The target is a virion structural protein from unclassified Caudoviricetes.

Target sequence: MSETLSVKRYIQASEIDDTLSDYIGRTFIVKRNGITTAVTLDKVKTNKIYLKRMGDRQDGFSLPRAEFGKYYQLAP

Starting antibody Fv, numbered sequentially along each chain: VH: EVKLVESGGGLVKPGGSLKLSCAASGFTFDIYRMSWVRQTPEKRLEWVATILPRPNKIYSLDSVKGRFTFFRDNARNTLYLQMSSLRSEDTAMYFCSRGSFGASMEYWGQGTLVTVSS VL: DVLMTQTPLSLPVGLGDQASISCRSSQSLLDDQGFTLLEWYLQKPGQSPKLLIYKVSNRASGVPDRFSGSGSGTDFTLKISRVEAEDLGVYYCFQRLPGSSTFGGGTKLEIK

The predicted pose of the binder on its target:
């Protein structure tokens, strides 16, 4: 067994808010009412986050940055 | 505990090549910004490259473009620096570093020495 | 490229004194998200560099509160309120705007 065991966990978007632009193009998830939705981080602005749905290149949306931090997690 | 160990340094003639490694442990490798920094014999620090935690996004010092190739091997938790066409000004102690969720370079290795001399 | 100029190059101080180190950038370090991307590092003799401050004024984990950073735009200052022997070494400012990053030339803090 390798001594380099790593435990993957979902990182809350609020934990990485200070450096969120590093993750543009990465997948984030949100879980609501038992449903997990995956999105791609598209753009990061001072008070807004722009997202794209997974597998749907034209279906973008935005939300307040604080709301993104509260509900979304970086997928492993 | 977070640990970074550089290796692969040595003495090489101008025009030569070396491959440096930075073995990482104690953290989830693929979610952090990683950087190479070198320290010259005059003790000046010089940023060399940053490898972002997303595929193929690398910033590097203009003077090393075309000569240095950087890649991140997430399966092996190792950062690599392939140097070619080495020059005397590339002589330095080479450090790798891992960012935090707010800063560029929170953890550093001990460095590996590269000497380019005739 | 962003030029980072530190002053002074050498700073002799007495133990317990305040120390102040200046860093000036050739262009604003404010990014398009409103963050100012300026960091401070300390390298003690024989050691690797160590992060002290990020985003101008945020202390890294384990850094004592006698270290403080301030500034905006192109002018930045690191202050040590009461210098201790363990604070000796070379201090570097660092800019990390997207793209190329740059260190300052360093300021050596030493006991007079």
């Amino acid at each position: 067994m390798s001594e380099t065991l790593s435990v993957k966990r979902y990182i809350q978007a609020s934990e990485i808010d200070d450096t969120l632009s590093d993750y543009i193009g990465r997948t984030f998830i949100v879980k609501r009412n038992g449903i997990t939705t995956a999105v791609t981080l598209d753009k990061v602005k001072t008070n807004k986050i722009y997202l794209k749905r997974m597998g749907d290149r034209q279906d973008g949306f935005s939300l307040p940055r604080a709301e993104f931090g509260k509900y979304y997690q970086l997928a492993p | 505990e977070v640990k970074l160990v550089e290796s692969g340094g040595g003495l090489v003639k101008p025009g030569g090549s070396l491959k440096l490694s930075c073995a990482a442990s104690g953290f989830t490798f693929d979610i952090y910004r990683m950087s190479w920094v070198r320290q010259t014999p005059e003790k000046r620090l010089e940023w060399v490259a940053t490898i972002l935690p997303r595929p193929n996004k690398i910033y590097s010092l203009d003077s090393v473009k075309g000569r240095f190739t950087f890649f991140r091997d997430n399966a092996r938790n190792t950062l690599y620096l392939q140097m070619s066409s080495l020059r005397s000004e590339d002589t330095a102690m080479y450090f790798c570093s891992r960012g935090s969720f707010g800063a560029s370079m929170e953890y550093w290795g001990q460095g590996t020495l590269v000497t380019v001399s005739s | 490229d962003v030029l980072m100029t530190q002053t002074p190059l050498s700073l002799p101080v007495g133990l317990g004194d305040q120390a102040s180190i200046s860093c000036r950038s050739s262009q604003s370090l404010l990014d398009d998200q409103g963050f100012t991307l300026l960091e401070w590092y300390l390298q003690k003799p024989g050691q690797s560099p160590k992060l002290l401050i990020y985003k101008v004024s945020n202390r890294a984990s384990g850094v004592p509160d006698r270290f403080s950073g301030s500034g905006s735009g192109t002018d930045f200052t690191l202050k040590i309120s009461r210098v201790e022997a363990e604070d000796l070494g070379v201090y570097y400012c660092f800019q990390r705007l997207p793209g190329s990053s740059t260190f300052g030339g360093g300021t050596k803090l030493e006991i007079k």

All structures and outcomes here come from computational prediction of the binding interface, not from measurement.

The first candidate changes heavy-chain D to N at position 30, L to R at 52 and F to I at 101. Its predicted interaction is far weaker than that of the starting design, which remains the baseline. Originally, heavy-chain D30 hydrogen-bonds through its backbone to target R26, L52 grazes target D22, and F101 rests against target I11, E15 and I16. The candidate has no reliable pose, so the responsible mutation is unclear.

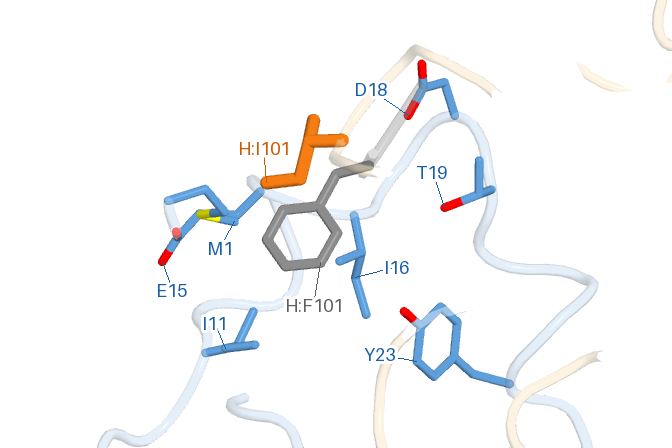
Heavy-chain F to I at position 101 near target I11, E15 and I16, with the old side chain gray, the new one orange and target residues blue. Each close-up shows one of several predicted models, with close polar atoms joined by dashes; the text follows the consensus of the predictions, so the two can differ.

The next candidate pairs heavy-chain T to Q at position 28 with light-chain F to H at 35. Predicted affinity is higher, and this becomes the baseline. Heavy-chain T28 only brushes target V7, whereas the longer, polar Q lies against target K8 and hydrogen-bonds to the R9 backbone. Light-chain H35 settles against target D18, which F merely skimmed. Heavy-chain D30 gains a salt bridge to target K8, while heavy-chain F101 leaves target I11. Either mutation could account for the gain.

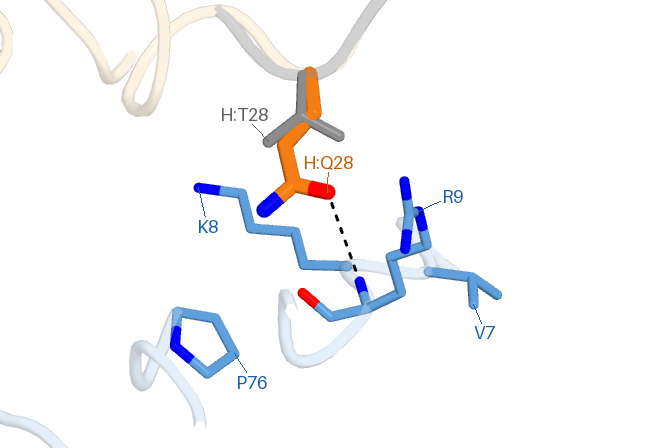
Heavy-chain T to Q at position 28, with target V7, K8 and R9.

Heavy-chain R to I at position 54 comes with light-chain D to S at 32 and R to S at 96. Predicted binding moves downward, so the baseline stays. Heavy-chain I54 contacts target Y23, I24 and R26 but cannot donate arginine's hydrogen bond to the I24 backbone. Light-chain S32 keeps the backbone bond to target T46, and S96 gives up a faint touch on target T19. Heavy-chain Q28 also loses its bond to target R9. The missing hydrogen bonds may explain the decline.

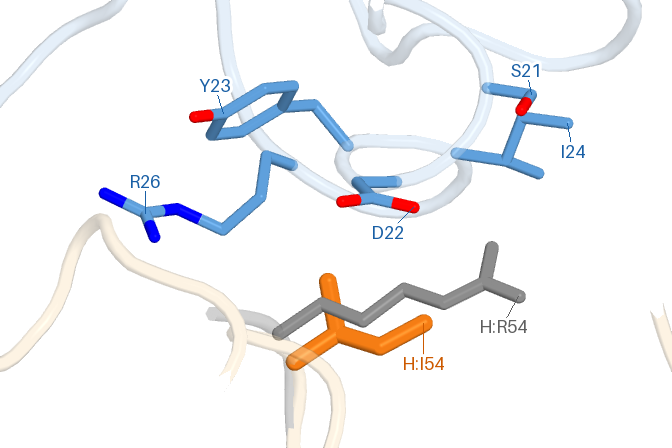
Heavy-chain R to I at position 54, with target Y23, I24 and R26.

Heavy-chain F to I at position 101 now stands alone. Modelled binding seems weaker than for the baseline, which holds. Both side chains lie against target I16, but the salt bridge from heavy-chain D30 to target K8 disappears. The smaller, branched isoleucine may fill this partly hydrophobic patch less well than a flat ring, shifting the fit elsewhere.

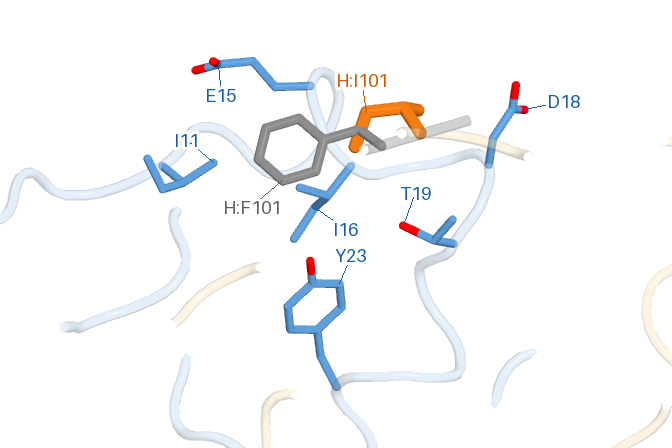
Heavy-chain F to I at position 101, with target I11, E15 and I16.

Heavy-chain R to I at position 54 is combined with G to N at 102. The predicted interaction loses strength, and neither mutation is kept. Heavy-chain N102 hydrogen-bonds to target D18, where glycine only grazed T19. Heavy-chain F101 regains target I11, and light-chain R96 forms a salt bridge with target D22. These additions apparently fail to offset heavy-chain I54, which again lacks the bond to the target I24 backbone.

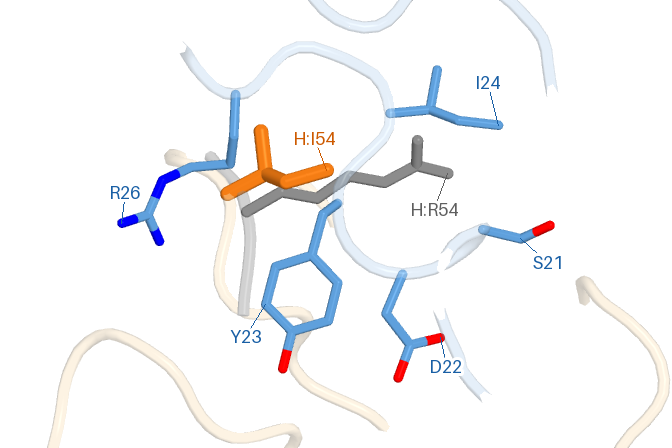
Heavy-chain R to I at position 54, with target D22, I24 and R26.

Another candidate has heavy-chain G to K at position 102 and light-chain H to F at 35. Predicted affinity is similar, and the baseline is unchanged. Heavy-chain K102 lies along target D18 and forms a salt bridge with it, and light-chain F35 contacts D18 as histidine did. Heavy-chain F101 picks up target I11 and a backbone-to-backbone bond with T19. The contacts do not explain why these additions bring no net gain.

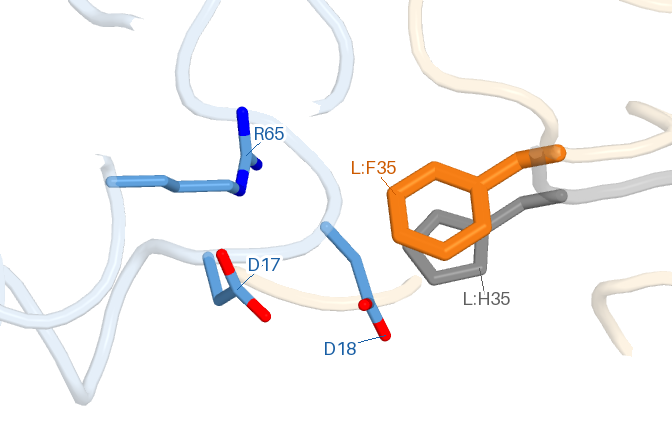
Light-chain H to F at position 35, with target D17, D18 and R65.

The heavy chain next takes D to E at position 30, P to F at 55 and F to Y at 101. Predicted binding falls sharply, leaving the baseline in place. There, heavy-chain D30 forms salt bridges with target K8 and R26, P55 brushes target R26, and F101 contacts target I16. Every replacement is larger, so crowding is possible, but the model finds no dependable pose to inspect.

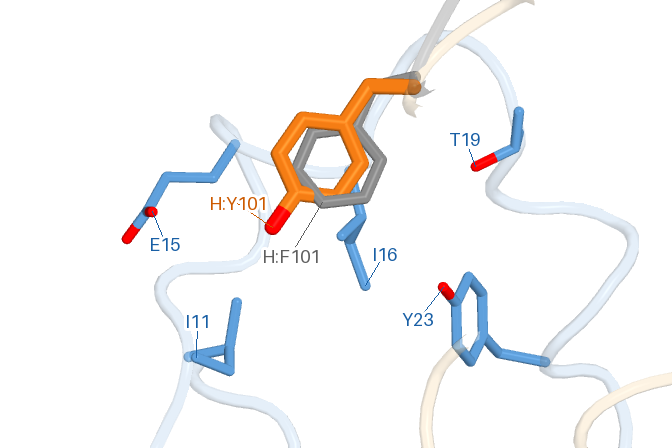
Heavy-chain F to Y at position 101, with target I11, E15 and I16.

Heavy-chain L to G at position 52, P to M at 53 and F to W at 101 come together. Computed binding seems far weaker than for the baseline, and all are dropped. Heavy-chain L52 and P53 normally sit against target D22, with P53 also contacting target Y23 and bonding through its backbone to R26. Replacing both could loosen CDR-H2, and tryptophan may be too bulky beside target I16. Without a trustworthy pose, these remain guesses.

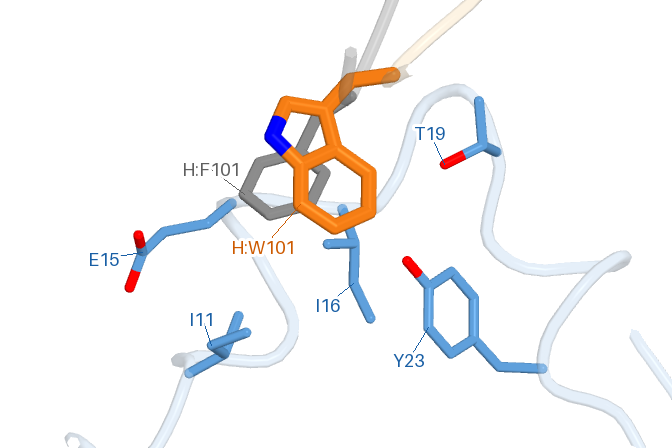
Heavy-chain F to W at position 101, with target I11, I16 and Y23.

This candidate carries heavy-chain D to E at position 30 and R to I at 54, plus light-chain D to N at 32. The modelled interaction weakens, so the baseline stands. Heavy-chain E30 keeps the salt bridge to target K8 but loses the one to R26, suggesting that side-chain length matters alongside charge. Heavy-chain I54 leaves target I24 and rests on G25 and R26. Light-chain N32 preserves the backbone bond to target T46.

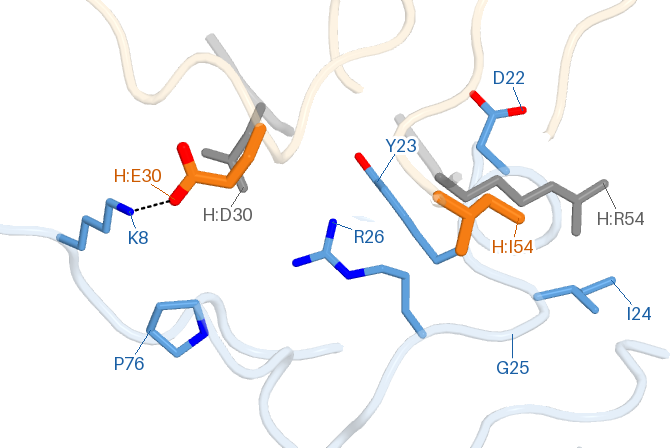
Heavy-chain R to I at position 54 and D to E at 30, with target K8, I24, G25 and R26.

Heavy-chain R to P at position 54 is paired with light-chain D to E at 32. Predicted affinity is lower, and the baseline remains. Proline gives up target I24 and scarcely reaches R26. Heavy-chain P55 gains target G25, but the heavy-chain D30 salt bridge and P53 backbone bond to target R26 both vanish. Light-chain E32 retains its backbone bond to target T46, so a rearranged CDR-H2 seems the likelier cause.

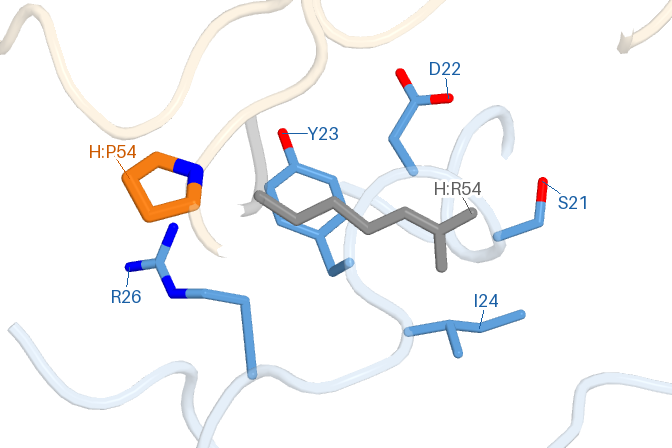
Heavy-chain R to P at position 54, with target I24 and R26.

Heavy-chain R to Y at position 54 joins light-chain Q to K at 33 and R to T at 96. Predicted binding drops steeply, and the baseline is retained. Light-chain Q33 hydrogen-bonds to target S21 and R65. Lysine instead forms salt bridges with target D17 and D18 but brings positive charge close to R65, where repulsion is plausible. Heavy-chain Y54 loses target I24, and heavy-chain P53 its bond to target R26. Light-chain T96 makes no lasting contact, and light-chain H35 leaves target D18.

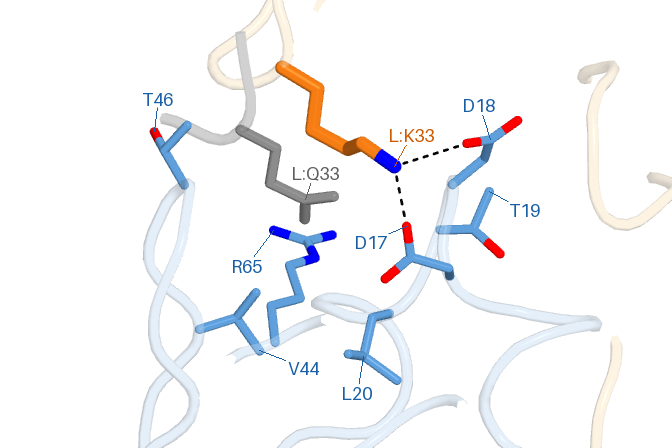
Light-chain Q to K at position 33, with target D17, D18 and R65.

Heavy-chain G to K at position 102 is tried by itself. Modelled binding seems stronger, making this the new baseline. Where glycine just touched target T19, lysine lies along target D18 and pairs with its negative charge. Heavy-chain F101 recovers target I11, and light-chain Q33 bonds to the target V44 backbone. The salt bridge probably drives the gain. The earlier level result with this lysine suggests that light-chain H to F at 35 cancels the benefit.

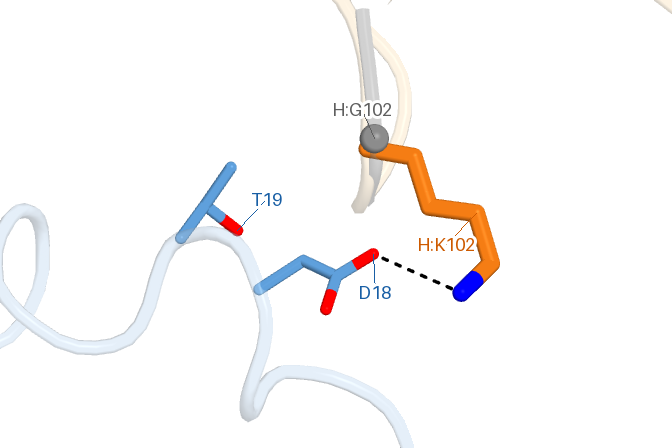
Heavy-chain G to K at position 102, with target D18 and T19.

Heavy-chain F to I at position 101 is combined with light-chain Q to D at 33 and H to F at 35. The predicted interaction loses much of its strength, and the baseline holds. Heavy-chain I101 misses target I11. The shorter light-chain D33 loses the hydrogen bonds to target V44 and R65, and F35 only skims target D18. Heavy-chain L52 leaves target D22, and light-chain D32 loses its bond to target T46, suggesting that both chains loosen.

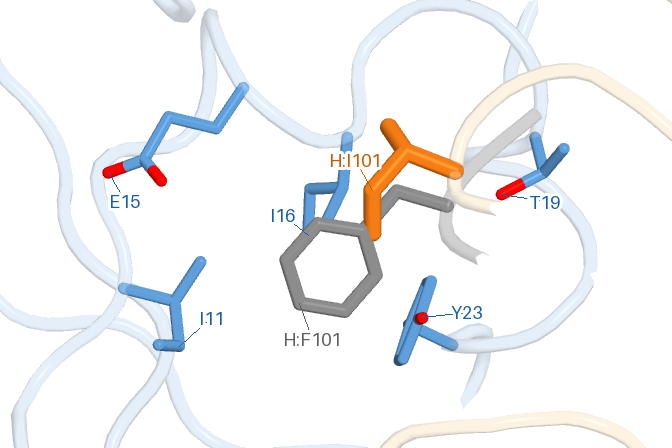
Heavy-chain F to I at position 101, with target I11, E15, I16 and T19.

The next mutation is heavy-chain P to L at position 53. Predicted affinity is far lower, so proline stays in the baseline. Proline nestles against target D22 and Y23 while its backbone bonds to R26, whereas leucine yields no credible pose. As the earlier methionine candidate also lacks one, the compact, rigid ring may be needed to shape CDR-H2.

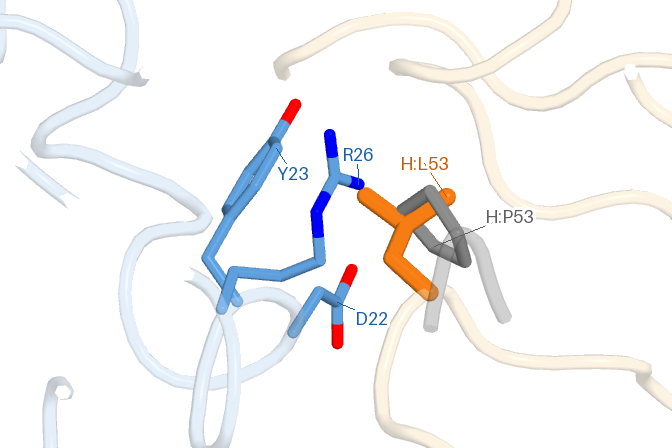
Heavy-chain P to L at position 53, with target D22, Y23 and R26.

The heavy chain takes I to V at position 31, S to N at 100 and A to G at 103. Predicted binding moves upward, and all three enter the baseline. Heavy-chain V31 keeps isoleucine's contacts with target I11, L74 and the backbone bond to Y23. Heavy-chain N100, like serine, makes no stable contact, and G103 just grazes target T19. Heavy-chain R54 shifts from target R26 toward D22 and bonds to the S21 backbone. Light-chain Q33 gains packing against target R65 but loses its V44 bond, and light-chain H35 leaves target D18. Smaller side chains may let the loops settle differently, but no mutation can be credited individually.

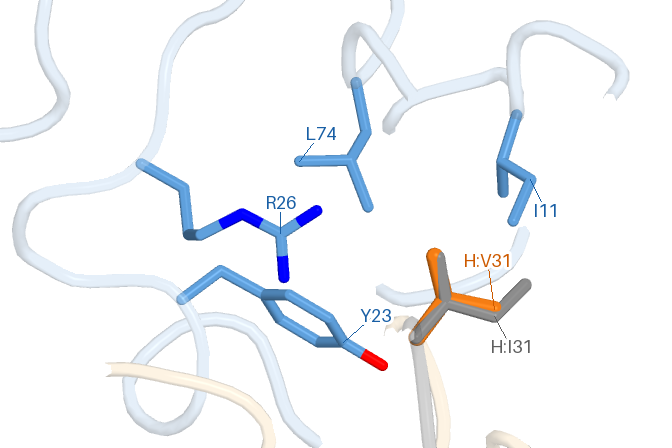
Heavy-chain I to V at position 31, with target I11, Y23 and L74.

Heavy-chain L to N at position 52 is the sole mutation here. Computed binding seems far weaker, and the baseline keeps leucine. Leucine presses against target D22, which asparagine hardly reaches. The heavy-chain D30 salt bridge and P53 backbone bond to target R26 are lost, as is heavy-chain V31's contact with target L74. New contacts, including a salt bridge from heavy-chain K102 to target D17, do not compensate. Leucine's hydrophobic shape probably supports the neighboring loops.

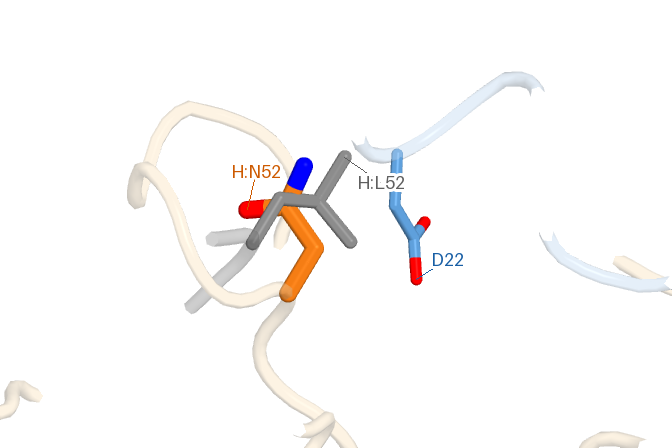
Heavy-chain L to N at position 52, with target D22.

Heavy-chain V to M at position 31 accompanies R to Y at 54. The predicted interaction weakens, leaving the baseline as it is. Methionine keeps valine's contacts and adds target P76. Tyrosine abandons target S21, D22 and I24 for G25 and R26. Heavy-chain D30 loses its salt bridge to target K8, and heavy-chain P53 its bond to target R26. Like the other replacements at heavy-chain 54, tyrosine makes no hydrogen bond to the target backbone, a likely cost.

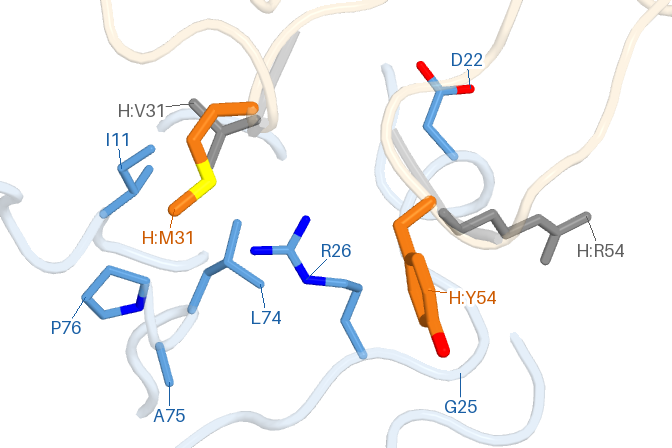
Heavy-chain V to M at position 31 and R to Y at 54, with target I11, G25, R26, L74 and P76.

Heavy-chain Q to R at position 28 comes with G to L at 103. Predicted affinity is far lower, and neither is kept. Arginine retains the bond to the target R9 backbone and adds A75 and P76, but leaves K8 and places positive charge near target R26. Leucine presses against target T19. The bonds from heavy-chain F101 to target T19, heavy-chain D30 to target K8 and light-chain D32 to target T46 all disappear. Repulsion, crowding or both may be responsible.

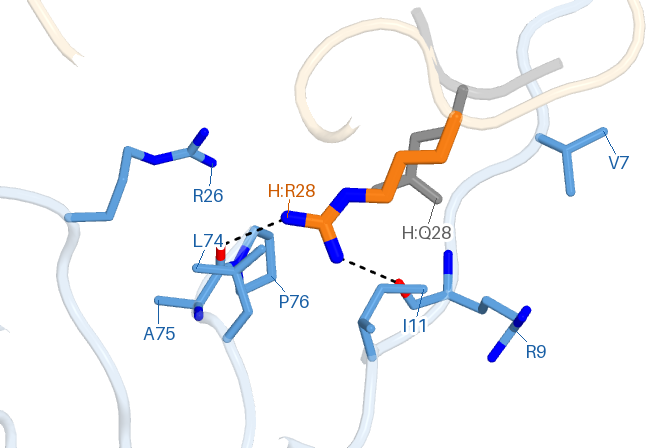
Heavy-chain Q to R at position 28, with target R9, R26, A75 and P76.

The best design carries heavy-chain Q28, V31, N100, K102 and G103 with light-chain H35. It has a confidently modelled interface and is predicted to bind far better than the start.

Final sequence: VH: EVKLVESGGGLVKPGGSLKLSCAASGFQFDVYRMSWVRQTPEKRLEWVATILPRPNKIYSLDSVKGRFTFFRDNARNTLYLQMSSLRSEDTAMYFCSRGNFKGSMEYWGQGTLVTVSS VL: DVLMTQTPLSLPVGLGDQASISCRSSQSLLDDQGHTLLEWYLQKPGQSPKLLIYKVSNRASGVPDRFSGSGSGTDFTLKISRVEAEDLGVYYCFQRLPGSSTFGGGTKLEIK

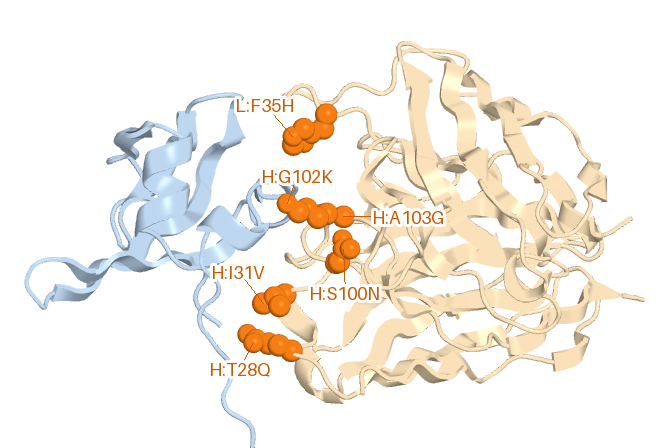
The final complex, with the target pale blue, the binder pale orange and side chains that differ from the start as orange spheres.

The predictions favor charges matched to each patch of this target. Heavy-chain D30 meets target K8 and R26, and heavy-chain R33 meets target D22. Heavy-chain K102 and light-chain K55 meet target D18. Neutral glutamines suit heavy-chain 28, beside target K8 and R9, and light-chain 33, beside target D17 and R65.

They also favor a close fit. That means a compact hydrophobic residue at heavy-chain 31 against target I11 and L74, and phenylalanine at heavy-chain 101 against target I11, E15 and I16. In CDR-H2, heavy-chain L52 and P53 cover target D22 and Y23, while heavy-chain R54 donates a hydrogen bond to the target backbone. Light-chain 32 reaches target T46 through its backbone, a bond that survives several side-chain changes.

The clearest predicted penalties come from asparagine at heavy-chain 52, leucine at 53 and isoleucine at 101. On the less direct evidence of combined mutations, the predictions also argue against replacing heavy-chain R54, adding bulk at heavy-chain 103, restoring phenylalanine at light-chain 35, and putting positive charge at heavy-chain 28 or either charge at light-chain 33.